# Side-chain swaps in an antibody Fv against a putative Se/S carrier domain

The target was a putative Se/S carrier protein-like domain-containing protein from Eubacteriales.

Target sequence: MKEYIATFHTHFSAMMSGKKMEAAGISYSLEPVPRSLSSSCGTCIRFQAEDWKEEWMDKDCDSIYEVLGEKDKNPEYQKIISLS

Starting design: VH: EVKLHQSGAELVNPGASVKISCKAPGYLFTDGIVEWVKQRPGHGLEWIGEIAAEFDLTNYNEKFKDKATFTADTSSNTAYMQLSSLTSDDSAVYYCAKGSFDYWGQGTTVTVSS VL: DIELTQSPSSMYASLGERVTITCKASQDVSKYVNWFQQKPGKSPKTLIYHTSKLLDGVPSRFSGSGSGQDYSLIISSLEFEDMGIYYCLQRGGNTYTFGGGTKLELK

Computed backbone of the complex, before any changes:
């Protein structure tokens, strides 16, 4: 089980991705992008899975990050891919 | 070659409603978003909003939130836009477009009589 | 809403000329910019999506570029069939907006 963050510039694209994930049986949380994540996006989806799948994301999804845990009081993120 | 087919021109009275249809080939309808756009002379193109038919998920331009209502019928591969409480400002050509605006319908002219 | 300022509003150009149309956004739109051509009495036709990607069937003389707030549509060698009105669109914000259009006419 890994933790991921998918980022979106629009609420609609985030909601589309949430609906796709819901249809695939994947639990997710729609959230503002964390301040500790350097991103120009305003909305994200946080979810847990063994691996992420592109089919869960709207075509306008911006980026996928893996949450690696924490370092020096803050969550550590690794950008896996830029989709846009 | 790929075309969205819209319903025909409408001439209507002020205060009435109209419902514009937009039919897509099945392969386009199930994997995409239908966009709705208004065009008036002197006002260019205005985005009205969008619907993801598979999930019945809608996103409206705030300017049109009380004017337009989107629905879709996946069994007929058809999206609909209803315009309510029509005024002369609603006289325009209305377009549908497939997702990211890749393909457009031919347009539907709505004329609100005075 | 993000405003798109499209320039010029109209222009004349000769066959074979290189034409550049610009679109400036009021804030960063992260390359979510499309370009359309509309001929009189017709619906818009998509040329370019995501700044620089040509839709299938669009002639290779069309290209797009840009980032951040500044975007351009380029016609490398103008042909007679390229007359019409060109629009940009941004999808980088929650409300999508179009530029005001550029009317392209032959000299």
């Amino acid at each position: 089980m890994k933790e991921y963050i998918a980022t979106f510039h629009t609420h609609f694209s985030a909601m589309m991705s949430g609906k796709k994930m819901e249809a695939a049986g994947i639990s997710y949380s729609l959230e503002p992008v964390p301040r500790s994540l350097s991103s120009s996006c305003g909305t994200c989806i946080r979810f847990q899975a063994e691996d992420w799948k592109e089919e869960w994301m709207d075509k306008d999804c911006d980026s996928i990050y893996e949450v690696l845990g924490e370092k020096d009081k803050n969550p550590e993120y690794q950008k896996i891919i830029s989709l846009s | 070659e790929v075309k969205l087919h819209q319903s025909g021109a409408e001439l209507v009275n002020p205060g009435a409603s109209v419902k514009i249809s937009c039919k897509a080939p099945g392969y386009l309808f199930t994997d995409g978003i239908v966009e709705w756009v208004k065009q008036r002379p002197g006002h260019g193109l205005e985005w009205i909003g969008e619907i993801a038919a598979e999930f019945d998920l809608t996103n409206y331009n705030e300017k049109f939130k009380d004017k337009a209502t989107f629905t879709a019928d996946t069994s007929s591969n058809t999206a609909y836009m209803q315009l309510s409480s029509l005024t002369s400002d609603d006289s325009a050509v209305y377009y549908c477009a497939k997702g990211s605006f890749d393909y457009w319908g031919q347009g539907t002219t709505v004329t609100v009589s005075s | 809403d993000i405003e798109l300022t499209q320039s010029p509003s109209s222009m004349y150009a000769s066959l074979g000329e290189r034409v550049t149309i610009t679109c400036k956004a009021s804030q960063d739109v992260s390359k979510y910019v499309n370009w359309f051509q509309q001929k009189p009495g017709k619906s818009p036709k998509t040329l370019i999506y995501h700044t620089s990607k040509l839709l299938d069937g669009v002639p290779s003389r069309f290209s797009g570029s840009g980032s951040g707030q500044d975007y351009s549509l380029i016609i490398s060698s103008l042909e007679f069939e390229d007359m019409g009105i060109y629009y940009c669109l941004q999808r980088g914000g929650n409300t999508y907006t179009f530029g005001g259009g550029t009317k392209l006419e032959l000299k």

All structures and binding outcomes here were computed, and none was tested in an assay. Numbering runs sequentially along each chain. Residues marked heavy or light belong to the antibody, and unmarked ones to the target.

At the start, heavy I33 and CDR-H2 (heavy E50, A52, F55, L57 and N59) covered a helical face comprising F12, M15, M16, K19 and K20. Heavy S100 hydrogen-bonded to K59, and light R91 formed a salt bridge with D60. Light S30, Y32, H50 and N94 together reached H9, T10, H11, the D60 backbone and S84. This design was the first parent, the best so far on which each variant was built.

## 1. Heavy A52N/S100R

Heavy A52N/S100R gave a tighter predicted binder and became the parent. In CDR-H3, serine's hydrogen bond to K59 gave way to arginine salt bridges with D58 and D60. Heavy N52 touched M16 as alanine had, while heavy F55 lost that contact. Charge pairing with the acidic loop is the likeliest explanation, though neither swap was tried alone.

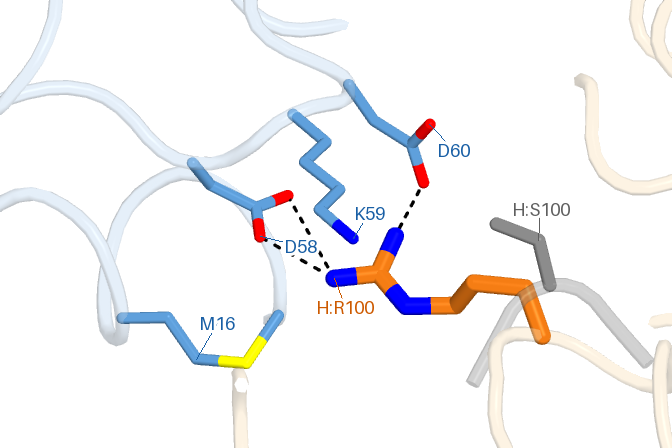
Heavy S100R near D58, K59 and D60, with the old side chain gray, the new one orange and target residues blue. Only one of the repeated predictions is pictured each time, with dashes for its possible hydrogen bonds; a bond that most other predictions lack is treated as absent in the text.

## 2. Heavy E50M/light Y32L

After heavy E50M/light Y32L, the modelled interface was far less stable, and the parent stayed. No reliable pose emerged. Heavy E50 had rested against F12, while light Y32 had touched H9, D60 and S84 and hydrogen-bonded to the last two. Leucine lacks tyrosine's reach and hydroxyl, but either swap could have been responsible.

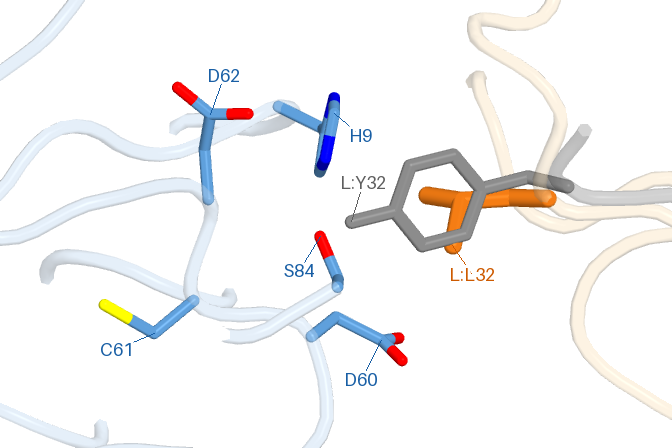
Light Y32L near H9, D60 and S84.

## 3. Light R91N

Light R91N greatly hindered predicted binding and was dropped. The complex could not be modelled with confidence. Asparagine is short and neutral, so this lone CDR-L3 swap probably cost the salt bridge to D60.

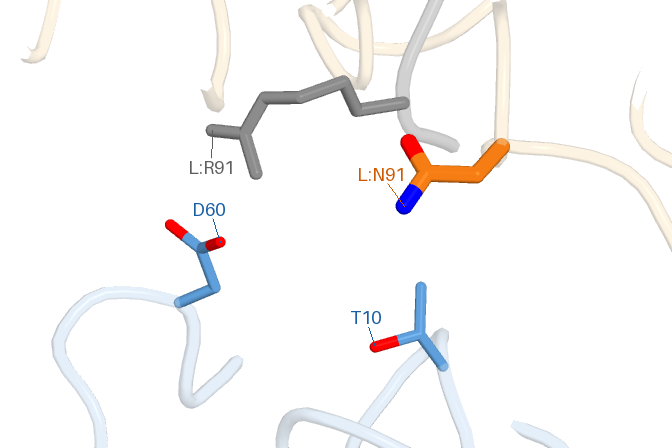
Light R91N near T10 and D60.

## 4. Heavy T30Q/light S30E

With heavy T30Q/light S30E, predicted affinity fell sharply, leaving the parent in place. The variant's pose was uncertain. Heavy T30 had made no lasting contact, whereas light S30 had lain against H9. A longer, charged glutamate may have fitted poorly there, although the swaps were not separated.

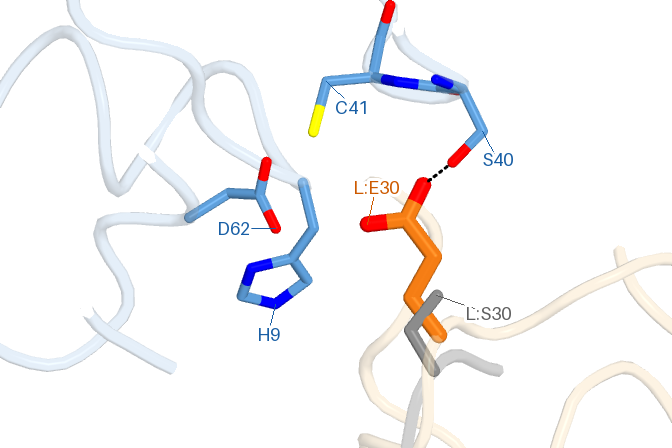
Light S30E near H9, S40 and D62.

## 5. Heavy L57A/light G92N

Heavy L57A/light G92N was predicted to bind much more loosely and was set aside. It had no dependable binding mode. Heavy L57 had covered M15, M16 and K19, a surface alanine is too small to span. Light G92 had only grazed H9, but replacing a glycine can also strain a loop.

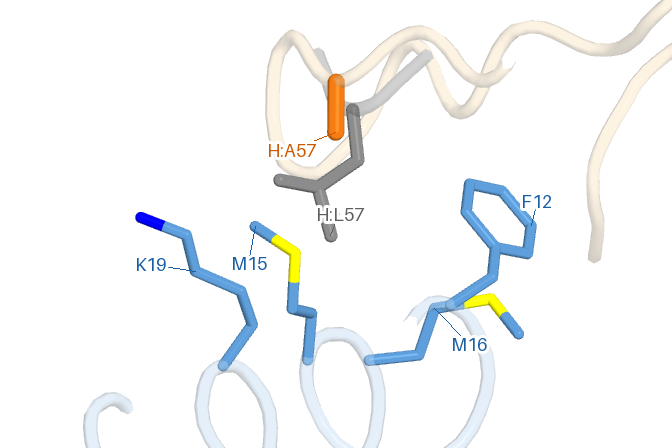
Heavy L57A, overlaid on the parent's pose, near M15, M16 and K19.

## 6. Heavy T30D

Heavy T30D made the modelled interface more stable and was carried forward. Neither side chain at this CDR-H1 position kept in touch with the target. Elsewhere, heavy F55 regained M16 and light H50 left S84. Long-range attraction to K59 is conceivable, but the contacts do not clearly explain the gain.

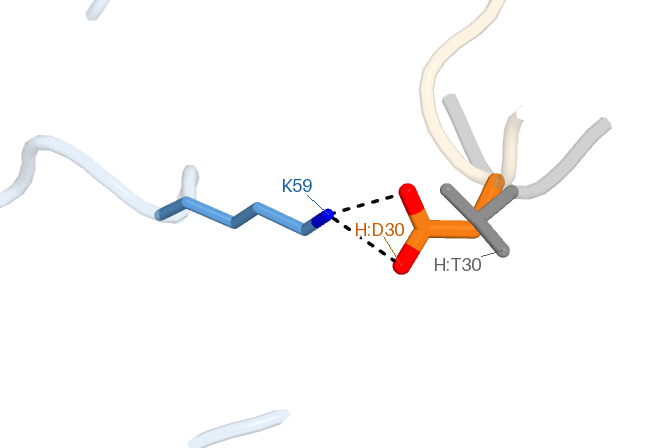
Heavy T30D shown with K59.

## 7. Light R91K/G93A

Light R91K/G93A severely hindered predicted binding, so the parent stood. No trustworthy pose was found. Light G93 had merely brushed T10, while light R91 had paired with D60. Lysine keeps the charge but lacks arginine's flat guanidinium group, which may have been needed to meet the carboxylate.

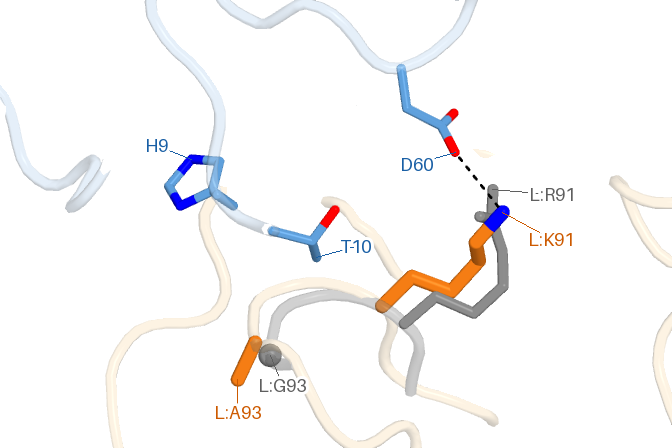
Light R91K/G93A near H9, T10 and D60.

## 8. Light G93A/N94D

For light G93A/N94D, predicted affinity rose, making this the new parent. Light D94 kept asparagine's hydrogen bond to the H11 backbone and also packed against H11, plausibly because a carboxylate suits both a backbone NH and a histidine. Light A93 skimmed H9 and T10, and light H50 returned to S84. Credit cannot be divided, but alanine's acceptance here points to light R91K as the problem in variant 7.

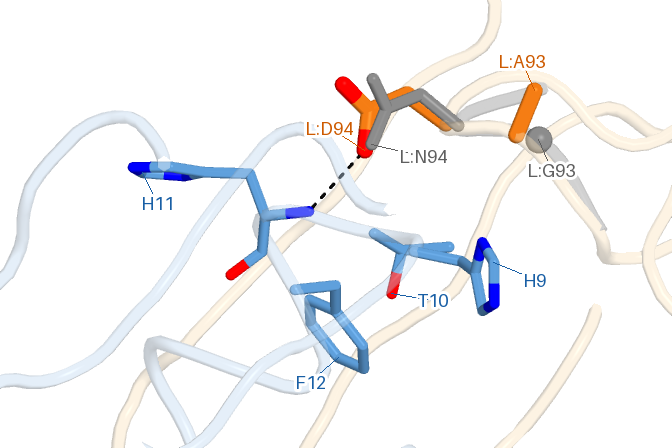
Light G93A/N94D near H9, T10, H11 and F12.

## 9. Heavy N59S

Heavy N59S produced a far looser predicted binder and was not kept. Serine still touched F12, as asparagine had, but the pose shifted. The longer amide may have helped seat CDR-H2 on the aromatic ring.

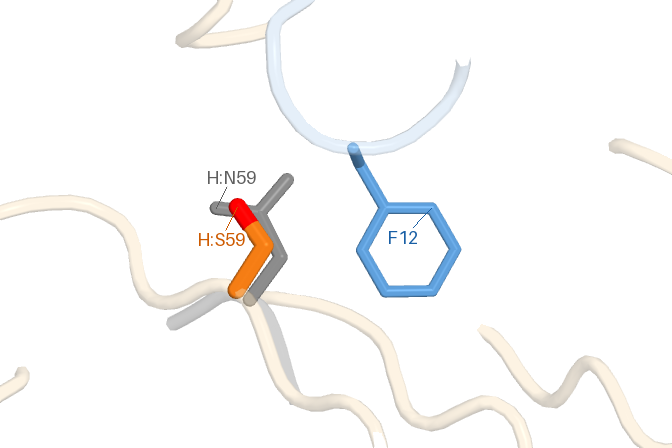
Heavy N59S beside F12.

## 10. Heavy N52Y/light G92A

Heavy N52Y/light G92A left the modelled interface much less stable, and the parent remained. Heavy Y52 still met M16, and light A92 added a glancing contact with T10 to that with H9. Heavy D102 gained a salt bridge to K59 and light Y32 a hydrogen bond to D62, while heavy F55 lost K20. Tyrosine may have crowded the helix, but these contacts poorly explain so large a drop.

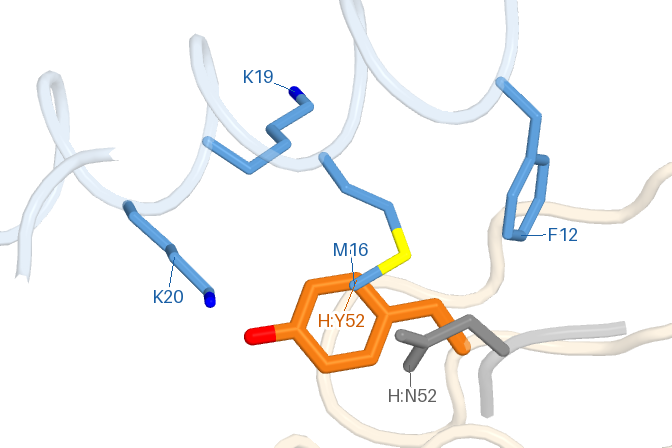
Heavy N52Y near F12, M16, K19 and K20.

## 11. Heavy G99Q/light D94G

Heavy G99Q/light D94G strongly hindered predicted binding and was discarded. The antibody could not be placed reliably. Glycine removed the light-chain carboxylate that had held H11. Heavy G99 had no persistent contact, though glutamine could have distorted the short CDR-H3.

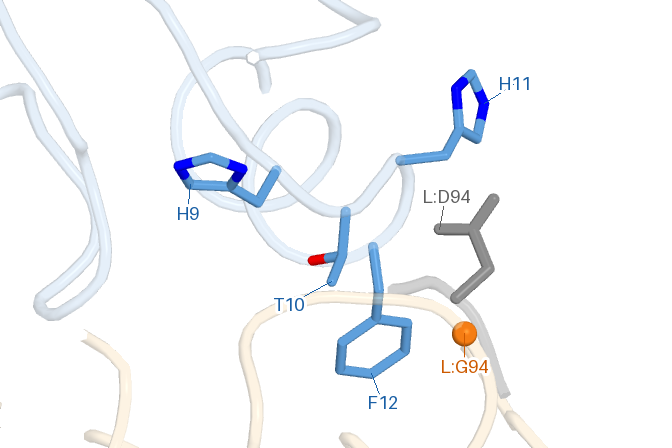
Light D94G near H9, T10, H11 and F12.

## 12. Heavy F55L/R100G

With heavy F55L/R100G, predicted affinity fell steeply, and the parent was retained. The pose was again unresolved. Heavy F55 had spread over M16, K19 and K20, where leucine offers less surface. Glycine could not replace heavy R100's salt bridges to D58 and D60, although it removed a positive charge beside K59. Either loss might have sufficed.

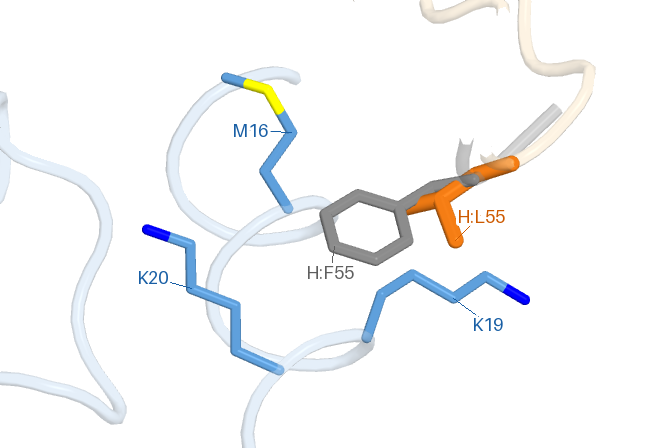
Heavy F55L, overlaid on the parent's pose, near M16, K19 and K20.

## 13. Heavy I33V/light S52N

Heavy I33V/light S52N was predicted to bind more tightly and became the parent. Valine, one carbon smaller, preserved isoleucine's packing on F12 and M16. Light position 52 made no sustained contact before or after. Heavy D31 came near the like-charged D58, and light Y32 stopped packing on D60. None of this readily accounts for the improvement.

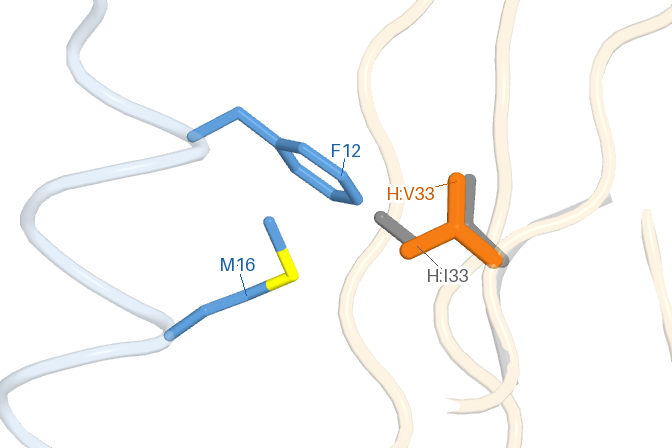
Heavy I33V beside F12 and M16.

## 14. Heavy G99D/light V29D

After heavy G99D/light V29D, the modelled interface was far less stable, so the parent stayed. Heavy D99 formed a salt bridge with K59, which glycine had only grazed. Heavy N52 gained F12, light R91 gained T10, and light A93 took over hydrogen bonding to the H11 backbone from light D94. Heavy F55 lost M16. Light position 29 stayed clear of the target, but it usually points inward, so a charge there may have unsettled CDR-L1.

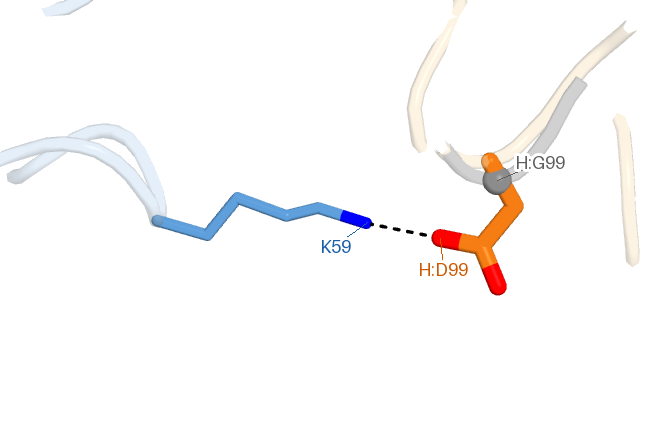
Heavy G99D beside K59.

## 15. Heavy N59W/light D94T

Heavy N59W/light D94T greatly hindered predicted binding and was not adopted. No convincing pose remained. Tryptophan may have been too bulky beside F12, and threonine may have failed to reproduce light D94's hydrogen bonds to H11's backbone and side chain.

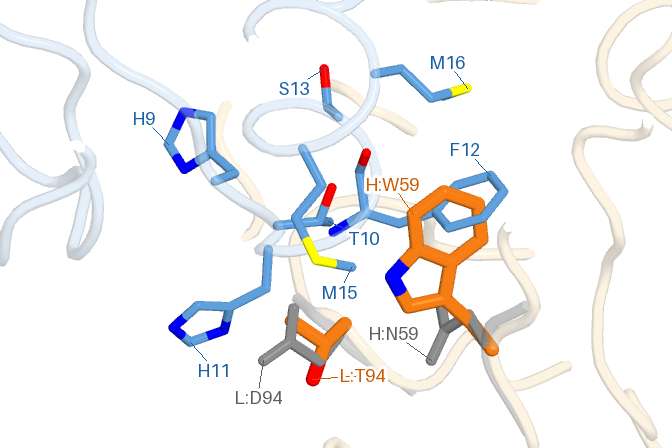
Heavy N59W/light D94T, overlaid on the parent's pose, near H11 and F12.

## What the target wants

The best design was variant 13, carrying heavy T30D/I33V/A52N/S100R and light S52N/G93A/N94D. It had a confidently modelled interface and was predicted to bind far better than the start.

Final design: VH: EVKLHQSGAELVNPGASVKISCKAPGYLFDDGVVEWVKQRPGHGLEWIGEINAEFDLTNYNEKFKDKATFTADTSSNTAYMQLSSLTSDDSAVYYCAKGRFDYWGQGTTVTVSS VL: DIELTQSPSSMYASLGERVTITCKASQDVSKYVNWFQQKPGKSPKTLIYHTNKLLDGVPSRFSGSGSGQDYSLIISSLEFEDMGIYYCLQRGADTYTFGGGTKLELK

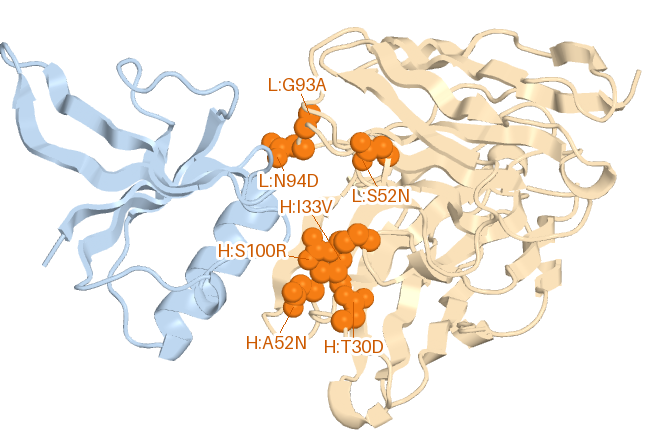
The final complex, with the target pale blue, the binder pale orange and side chains that differ from the start as orange spheres.

The predictions favor arginines at light 91 and heavy 100, facing D60 and the D58/D60 pair respectively. On the helical face they favor hydrophobic cover from heavy V33, F55 and L57, flanked by heavy E50 and asparagines at heavy 52 and 59. Around H9, H11 and S84, they favor small light S30, aromatic light Y32 and hydrogen-bonding light D94. Heavy D30 also helped, without direct contact.

The clearest swaps to avoid are light R91N and heavy N59S, each predicted to be very costly alone. Paired swaps argue less firmly against trimming the hydrophobic cover, adding bulk at heavy 52 or 59, adding acids at light 29 or 30, and replacing the glycines at heavy 99 and light 92. An extra salt bridge to K59 did not guarantee better predicted binding.